# Redesigning an antibody against a HicA family toxin

The starting design is an antibody Fv, a pair of heavy-chain and light-chain variable domains, that sits mainly against the strands of its target and reaches across to a helix. That target is a HicA family toxin from a type II toxin-antitoxin system in Hyphomicrobiales. All the structures here are computed models, and the outcomes are predictions drawn from them, not measurements.

Target sequence: MDKRDRFIAELRNEAKAQGLAFRVSKSKGKGGHATVWVGDRFTTLPSREIDPKTAAKIKKGLGLI

Starting design: VH: QVQLVQSGAEVKKPGSSVKVSCKASGGTIISEIISWVRQAPGQGLEWMGWILLEYDFDNYAQKFQGRVIITADESSNTAYMELNSLKSEDTAVYYCAKAKYDSKTGMVQIIIIVLSIWGQGTMVTVSS VL: DIVLTQTPLSLPVSLGDQASISCRSSQSSRYSNRKSYFHWYLQKPGQSPKLLIYKVSKRESGVPDRFSGSGSGTDFTLKISRVEAEDLGVYFCSQETSLTGVTFGAGTKLELK

A model of the two together, with the target as the first chain:
Amino acid sequence: MDKRDRFIAELRNEAKAQGLAFRVSKSKGKGGHATVWVGDRFTTLPSREIDPKTAAKIKKGLGLI
Amino acid sequence: QVQLVQSGAEVKKPGSSVKVSCKASGGTIISEIISWVRQAPGQGLEWMGWILLEYDFDNYAQKFQGRVIITADESSNTAYMELNSLKSEDTAVYYCAKAKYDSKTGMVQIIIIVLSIWGQGTMVTVSS
Amino acid sequence: DIVLTQTPLSLPVSLGDQASISCRSSQSSRYSNRKSYFHWYLQKPGQSPKLLIYKVSKRESGVPDRFSGSGSGTDFTLKISRVEAEDLGVYFCSQETSLTGVTFGAGTKLELK
């Protein structure tokens, strides 16, 4: 499991714990980016590892923390 | 200013399908949420679904799940709504509407379905 | 499912009157990561609906300041301080549902006495 996929798994678990809808799309034409949806919010994640500060900002923006 | 122009009125038999087009001018639909709403004669508004082409994402009202297909074509700047297995209860004016979504910060976007620009409507009559 | 109840369904007025239209949600949003927002639309006779107020109280561009929106929780109100002839028509409230769907109220017809 690569580092980005581990982060997506964390987001999925957090969303499930809060009863929020969760979707992932690995859209073609985005250079390996994945789009992650939590409820009415979404973000696009690159295929590389995301540092802890950025990860925390994303979780906060998605309404998970 | 963006304008949405829809295809003309249609008369359909029960069991058939209809495909309504919604062409944008003065702007592009790729980065917009295009929503479809219908209004039966003398009745209120009923949301059917929306598409966000840029992210290849759509959302359908549960009532229409399995009967409605919402698509968009970037090259023609046109959205489409196809409703299958038509019944007389599907007689209505069908509107496309441009919604917007709000960005919370540069990394996360929030969807808010605010129907800011509406097409002129397309009357679809289903009769035997 | 969320049901929006508008009151009154018909509102007869004289020009220059104040008008107030209520929209009540059957329940608040179940999702904690986002507020439920209410929006107001006007449909004049023979026309498409047009956005008036979004996010409870924000006026759309070109909407006169005699229109105001307010409310919180499950109770929301649209007010018109001085009704003009161009304000006549049917007013719909809307709320986003879970999973980013939309629901509408049944409408309130603003009409001359």

Residues are numbered sequentially along each chain, not by an antibody numbering scheme.

Most of the starting interface comes from the heavy-chain loop CDR-H3. The backbones of its Gln109 and Ile111 hydrogen bond to the backbones of target Phe42 and Asp40, respectively, and the backbone of its Met107 bonds to target Thr43. Heavy-chain Met107 also rests on the target helix at Thr54, Lys57 and Ile58, while heavy-chain Val108 meets target Arg41, Gly61 and Leu62. Further along the loop, Ile110 lies against target Arg41, and Ile111 against target Trp37 and Phe42.

CDR-H2 approaches the same aromatic pair, with heavy-chain Tyr55 on target Phe42 and heavy-chain Phe57 on target Trp37. Light-chain Tyr31, Leu99 and Thr100 touch the target's loops at Leu20, Ala21 and Asp40, respectively. Each variant is built on the running best and compared with it, beginning with this design.

Variant 1. Heavy-chain F57Y, in CDR-H2, scores level with the starting design. Phenylalanine rests against target Trp37, and tyrosine keeps that contact while also reaching target Arg23. The two side chains differ only by a hydroxyl, so the ring probably does much the same job in both. The starting design remains the running best.

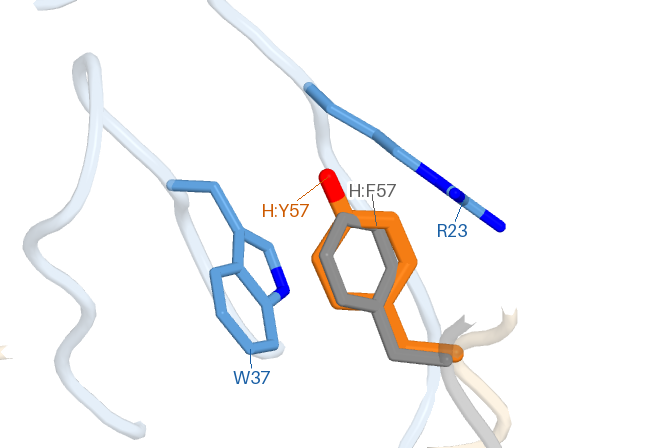
Heavy-chain F57Y, with the old side chain in gray, the new one in orange, and target Arg23 and Trp37 in blue. The close-ups each come from a single predicted structure, whose polar contacts are dashed; the text follows the consensus of the predictions, so the two can differ.

Variant 2. Light-chain Y37K, in CDR-L1, scores above the running best. The tyrosine has no consistent contact with the target, whereas the lysine lies against target Asp40 and forms a salt bridge with it. A flexible, positively charged side chain suits this acidic loop residue, and that pairing is the likely source of the gain. Elsewhere, heavy-chain Phe57 picks up target Phe42 and light-chain Leu99 loses target Ala21. Y37K is carried forward.

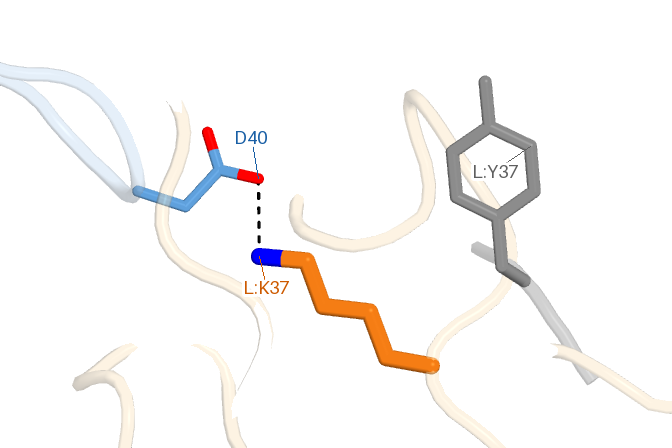
Light-chain Y37K beside target Asp40.

Variant 3. With heavy-chain Y55F, in CDR-H2, the design scores about the same. In the model of the running best, Tyr55 touches target Thr35 and Phe42 and makes a backbone hydrogen bond to target Ser25. Phenylalanine retains only the Phe42 contact, which suggests that the aromatic ring is enough here and the hydroxyl is dispensable. Tyr55 stays.

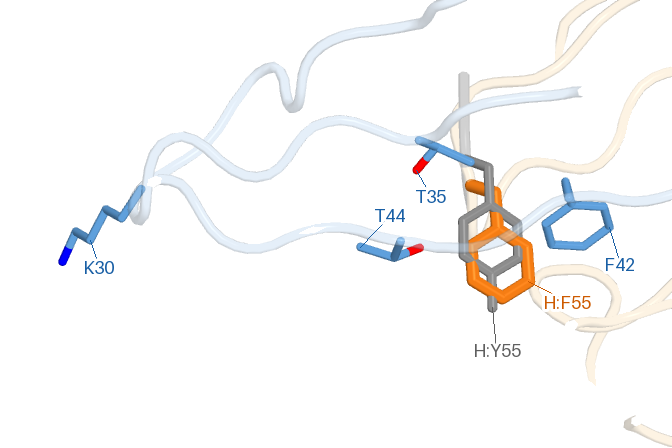
Heavy-chain Y55F with target Lys30, Thr35, Phe42 and Thr44.

Variant 4. Heavy-chain F57Q produces a design that scores above the running best. By this stage the phenylalanine lies against target Ser25, Thr35, Trp37 and Phe42. Glutamine gives up Phe42, stays close against Thr35 and Trp37, and hydrogen bonds to Ser25, Thr35 and Trp37. This patch of strand offers hydroxyls and an indole NH, so an amide plausibly satisfies polar groups that a phenyl ring can only cover. Other shifts may contribute: heavy-chain Asp56 meets target Lys28 and light-chain Arg34 forms a salt bridge with target Asp40, although heavy-chain Val108 loses target Arg41. F57Q joins Y37K in the running best.

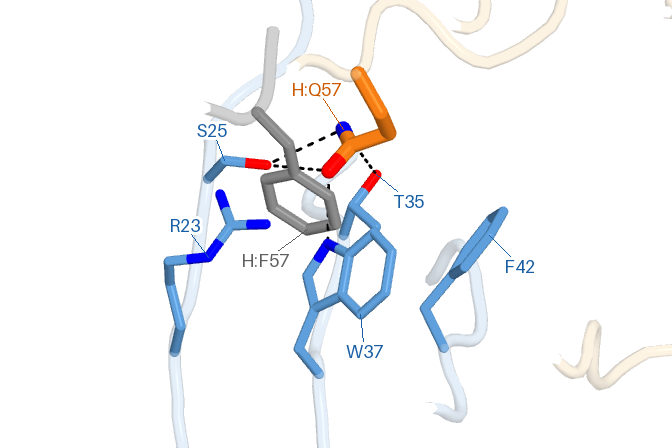
Heavy-chain F57Q among target Arg23, Ser25, Thr35, Trp37 and Phe42.

Variant 5. Next door in CDR-H2, heavy-chain D58I scores on a par with the running best. The aspartate only grazes target Arg23, and isoleucine finds no lasting partner. The contact between heavy-chain Asp56 and target Lys28 also disappears. Neither that contact nor the negative charge at position 58 seems to matter much, and the substitution is dropped.

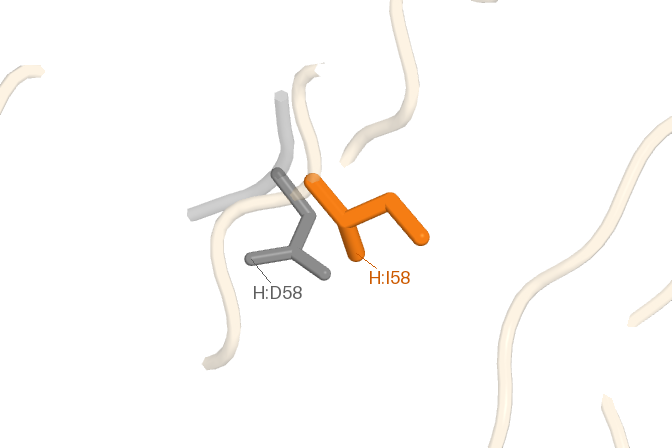
Heavy-chain D58I, with no target residue near enough to draw.

Variant 6. Heavy-chain Y55F in CDR-H2 and heavy-chain K104Y in CDR-H3 together score about even with the running best. Position 55 stays on target Phe42 with either ring. Lys104 has no stable hold on the target, while its tyrosine replacement reaches target Lys60 and Gly61. Meanwhile heavy-chain Met107 loses target Thr54, and heavy-chain Asp56 loses target Lys28. The gains and losses may cancel, or all may be minor. Neither substitution is kept.

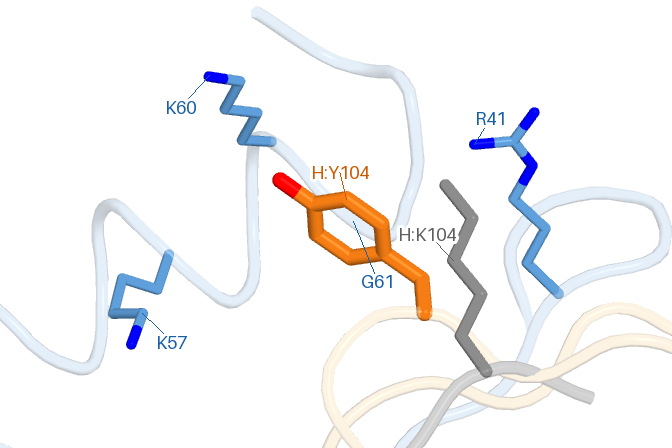
Heavy-chain K104Y with target Arg41, Lys57, Lys60 and Gly61.

Variant 7. Heavy-chain I110Y, in CDR-H3, scores neither above nor below the running best. Isoleucine lies against target Arg41, and the larger tyrosine covers target Asp40 as well. However, light-chain Arg34 loses its salt bridge to Asp40 and its contact with Arg41, and heavy-chain Asp56 leaves target Lys28. The ring may simply be taking over surface that the light chain already uses. Ile110 is retained.

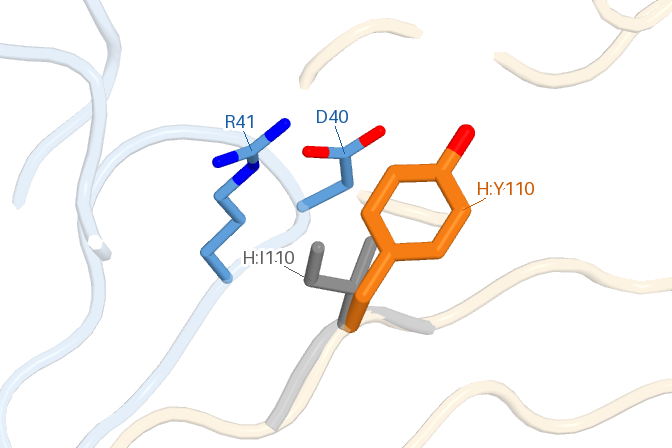
Heavy-chain I110Y next to target Asp40 and Arg41.

Variant 8. Heavy-chain Q57N scores below the running best. Asparagine carries the same amide as glutamine on a side chain one carbon shorter. It still touches target Trp37, but the hydrogen bonds to target Ser25, Thr35 and Trp37 give way to a bond with target Arg23. The likely lesson is that reach matters as well as chemistry, since an amide has to arrive where its partners are. Gln57 stays.

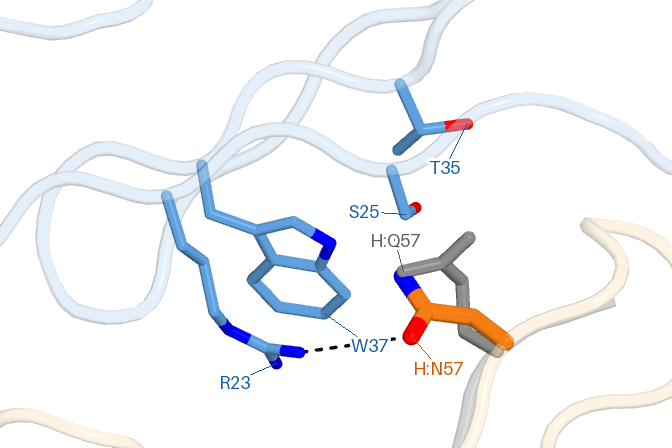
Heavy-chain Q57N with target Arg23, Ser25, Thr35 and Trp37.

Variant 9. The design with heavy-chain D58Q scores much the same as the running best. Glutamine brushes target Arg23 as lightly as aspartate does, and heavy-chain Asp56 again parts from target Lys28. If the aspartate formed an important charge pair with the arginine, a neutral replacement would be expected to cost something. The substitution is not adopted.

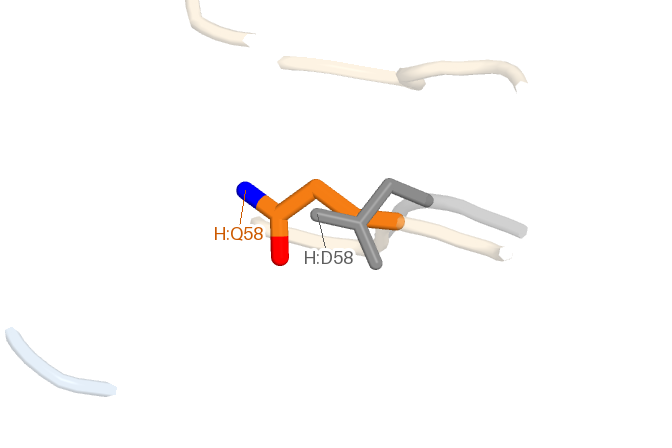
Heavy-chain D58Q, with no target residue within drawing distance.

Variant 10. Heavy-chain K104G and V108F, both in CDR-H3, together score far below the running best. Position 104 has no persistent target contact as either lysine or glycine. Val108 sits against the target helix at Gly61 and Leu62, and phenylalanine extends that footprint to target Thr43 and Ile58. At the same time, heavy-chain Met107 loses target Thr54 and light-chain Arg34 loses target Arg41. The ring may be too bulky for the space beside the helix, or the glycine may loosen the loop that carries most of the interface. Neither substitution is tested alone, so the blame cannot be assigned, and both are discarded.

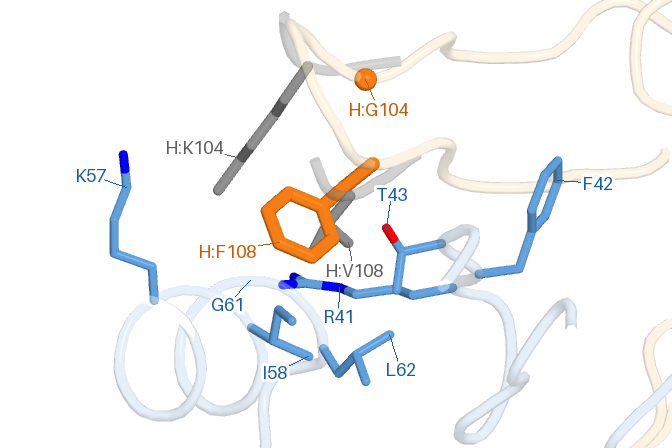
Heavy-chain V108F and K104G with target Arg41, Phe42, Thr43, Lys57, Ile58, Gly61 and Leu62.

Variant 11. In CDR-L1, light-chain R30S scores level with the running best. Both arginine and serine skim the target loop at Gly19 and Leu20. When a long charged side chain and a short neutral one do equally well, the position probably contributes little. Arg30 remains.

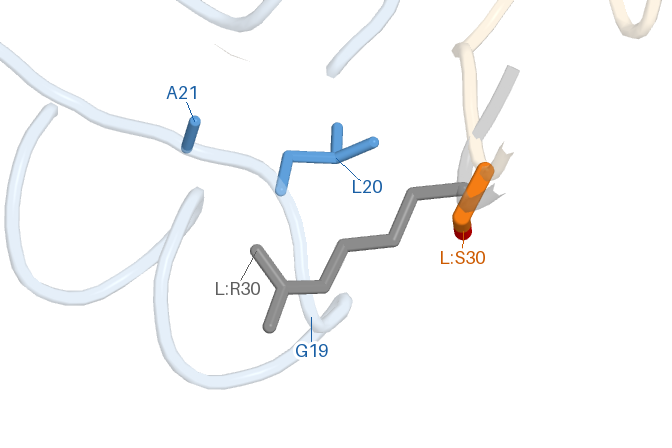
Light-chain R30S near target Gly19, Leu20 and Ala21.

Variant 12. Light-chain Y31A, at the next position in CDR-L1, leaves the design scoring about where it was. In the running best the tyrosine leans on target Gly39, whereas alanine makes only a glancing contact with target Leu20. Removing the whole ring has no clear cost, so this contact appears to be incidental. The running best keeps Tyr31.

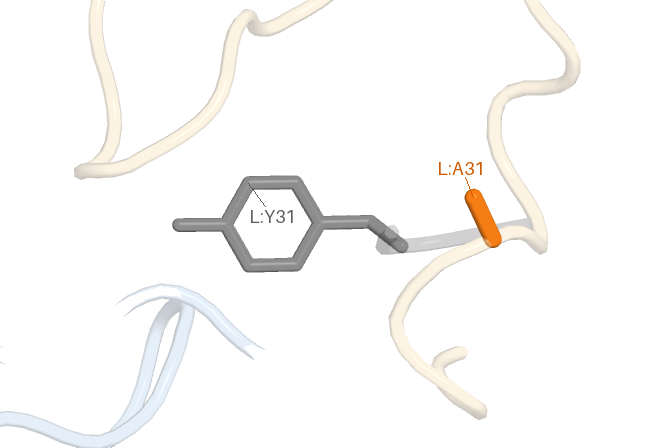
Light-chain Y31A, with the old binder laid onto the new pose and no target residue close enough to draw.

Variant 13. Heavy-chain T28S, in CDR-H1, scores on a par with the running best. Neither residue engages the target consistently, and the only contact lost elsewhere is between heavy-chain Asp56 and target Lys28. Trimming a methyl group outside the interface would be expected to do little. The substitution is set aside.

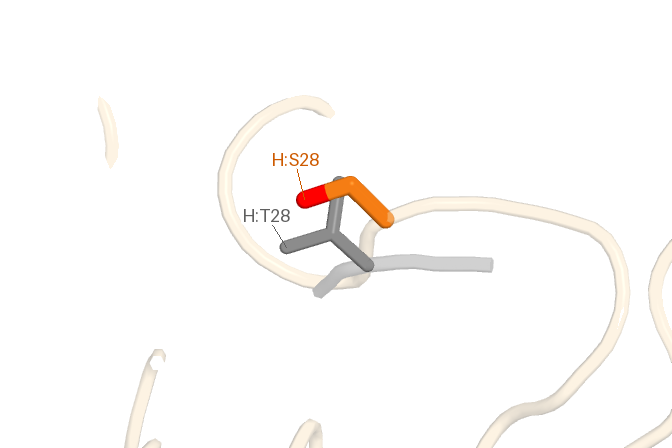
Heavy-chain T28S, with the target too distant to be drawn.

Variant 14. With heavy-chain L52E, in CDR-H2, the design scores below the running best. Leucine rests on target Phe42, while glutamate makes no reliable contact with the target. Heavy-chain Asp56 also loses target Lys28, but other variants shed that contact without penalty. The more likely cause is the exchange of a hydrophobic side chain for a carboxylate, which prefers water to the face of a phenyl ring. Leu52 stays.

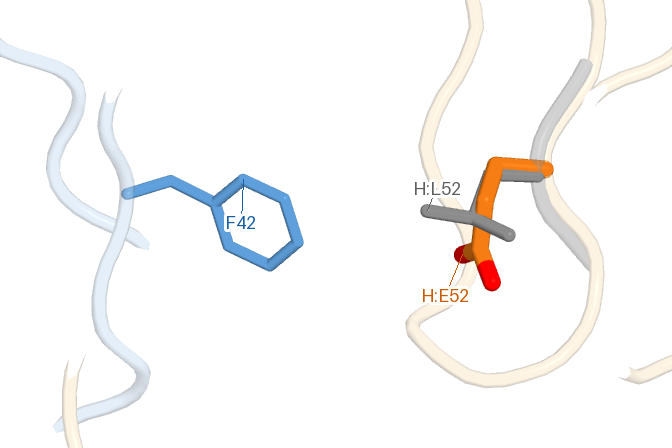
Heavy-chain L52E with target Phe42.

Variant 15. Light-chain S32R in CDR-L1 and light-chain S98M in CDR-L3 together score above the running best. Position 32 has no settled target contact before or after, and position 98 only grazes target Ala21 and Gly39 as either serine or methionine. Elsewhere, heavy-chain Asp56 loses target Lys28. These contacts do not explain the gain, and neither substitution can be credited on its own. Both are carried forward, alongside light-chain Y37K and heavy-chain F57Q.

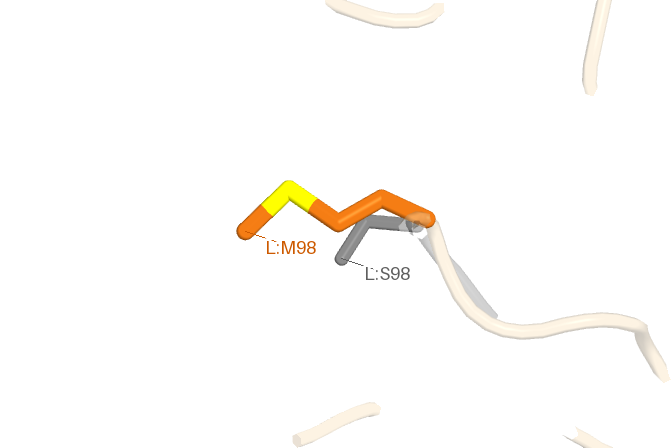
Light-chain S98M, with no target residue near enough to appear.

Variant 16. Heavy-chain D58F scores about the same as the new running best. Despite its size, phenylalanine makes only the faint contact with target Arg23 that aspartate does. Acidic, branched, amide and aromatic side chains all fare alike here, which fits a position on the fringe of the interface. Asp58 is left in place.

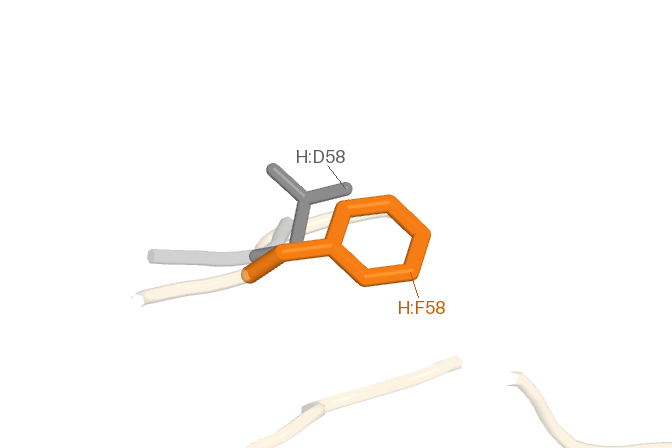
Heavy-chain D58F, with no target residue in drawing range.

Variant 17. Heavy-chain Q57Y scores far below the running best. Tyrosine lies against target Arg23 and Trp37, as in variant 1, and the glutamine's hydrogen bonds to target Ser25, Thr35 and Trp37 are gone. Its heavy-chain neighbors rearrange too: Trp50 loses target Trp37, Leu52 moves from target Phe42 to Trp37, and Tyr55 gains target Thr35 and Trp37. Tyrosine is an even trade for phenylalanine earlier, but here it displaces a polar network and disturbs the surrounding packing, which probably accounts for the large drop. Gln57 is retained.

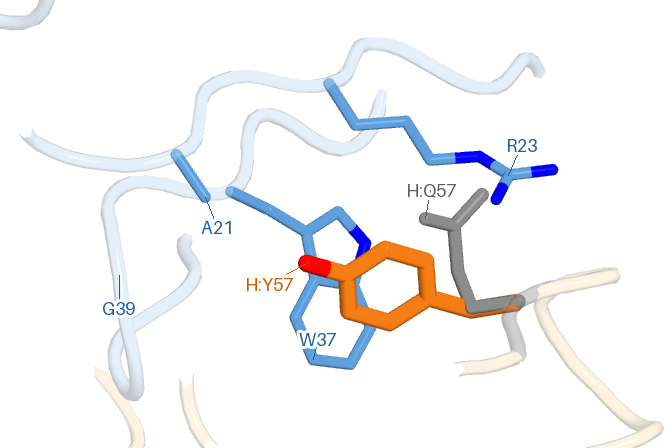
Heavy-chain Q57Y, with the old binder laid onto the new pose and target Ala21, Arg23, Trp37 and Gly39 drawn.

Variant 18. In CDR-H3, heavy-chain Q109K scores even with the running best. Lysine preserves both the backbone hydrogen bond to target Phe42 and the packing against it. That makes sense for a bond between main-chain atoms and for two side chains with similar hydrocarbon stems. Heavy-chain Gln57 loses its hydrogen bond to target Thr35, which suggests that its network can spare this link. The substitution is not kept.

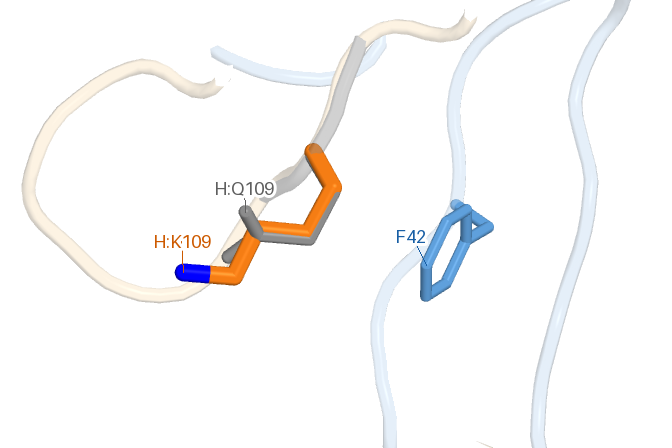
Heavy-chain Q109K beside target Phe42.

The best design overall is variant 15, which carries heavy-chain F57Q and light-chain S32R, Y37K and S98M. It scores far above the starting design, and its interface is predicted with moderate confidence.

Final design: VH: QVQLVQSGAEVKKPGSSVKVSCKASGGTIISEIISWVRQAPGQGLEWMGWILLEYDQDNYAQKFQGRVIITADESSNTAYMELNSLKSEDTAVYYCAKAKYDSKTGMVQIIIIVLSIWGQGTMVTVSS VL: DIVLTQTPLSLPVSLGDQASISCRSSQSSRYRNRKSKFHWYLQKPGQSPKLLIYKVSKRESGVPDRFSGSGSGTDFTLKISRVEAEDLGVYFCSQETMLTGVTFGAGTKLELK

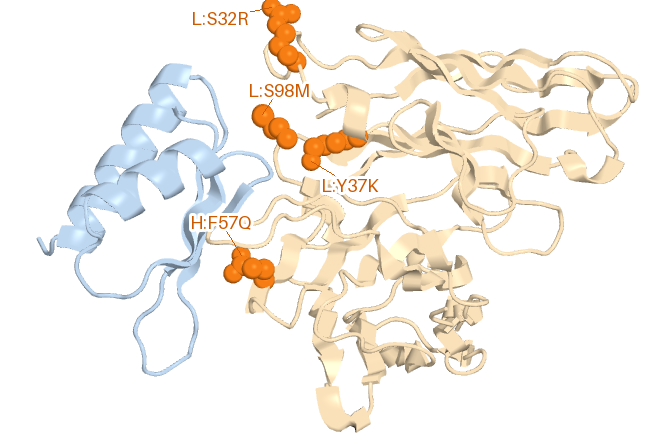
The whole final complex, with the target in pale blue, the binder in pale orange, and the side chains that differ from the start as orange spheres.

What does this target want from a binder? The predictions favor a CDR-H3 whose backbone pairs with the target from Asp40 to Thr43, with hydrophobic side chains around those bonds. Heavy-chain Met107 and Val108 cover the target helix, heavy-chain Ile110 lies on target Arg41, and heavy-chain Ile111 meets target Trp37 and Phe42. There is some latitude, since heavy-chain position 109 accepts lysine and position 110 accepts tyrosine. In CDR-H2, the models place heavy-chain Trp50 on target Trp37, and they favor a nonpolar leucine at heavy-chain 52 against target Phe42, with either tyrosine or phenylalanine at 55.

The gains that can be traced to a single substitution both involve polar groups on the target. The predictions favor glutamine at heavy-chain 57, long enough to hydrogen bond with target Ser25, Thr35 and Trp37, and lysine at light-chain 37, opposite the negative charge of target Asp40. They also favor light-chain Arg32 and Met98 as a pair, for reasons the contacts leave open.

The predictions argue against a shorter amide or an aromatic ring at heavy-chain 57, an acid at heavy-chain 52, and the combination of glycine at heavy-chain 104 with phenylalanine at 108. They are indifferent to the substitutions tried at heavy-chain 28 and 58 and light-chain 30 and 31. Touching more of the target does not by itself improve predicted binding: the models favor side chains whose length and chemistry match the groups they face.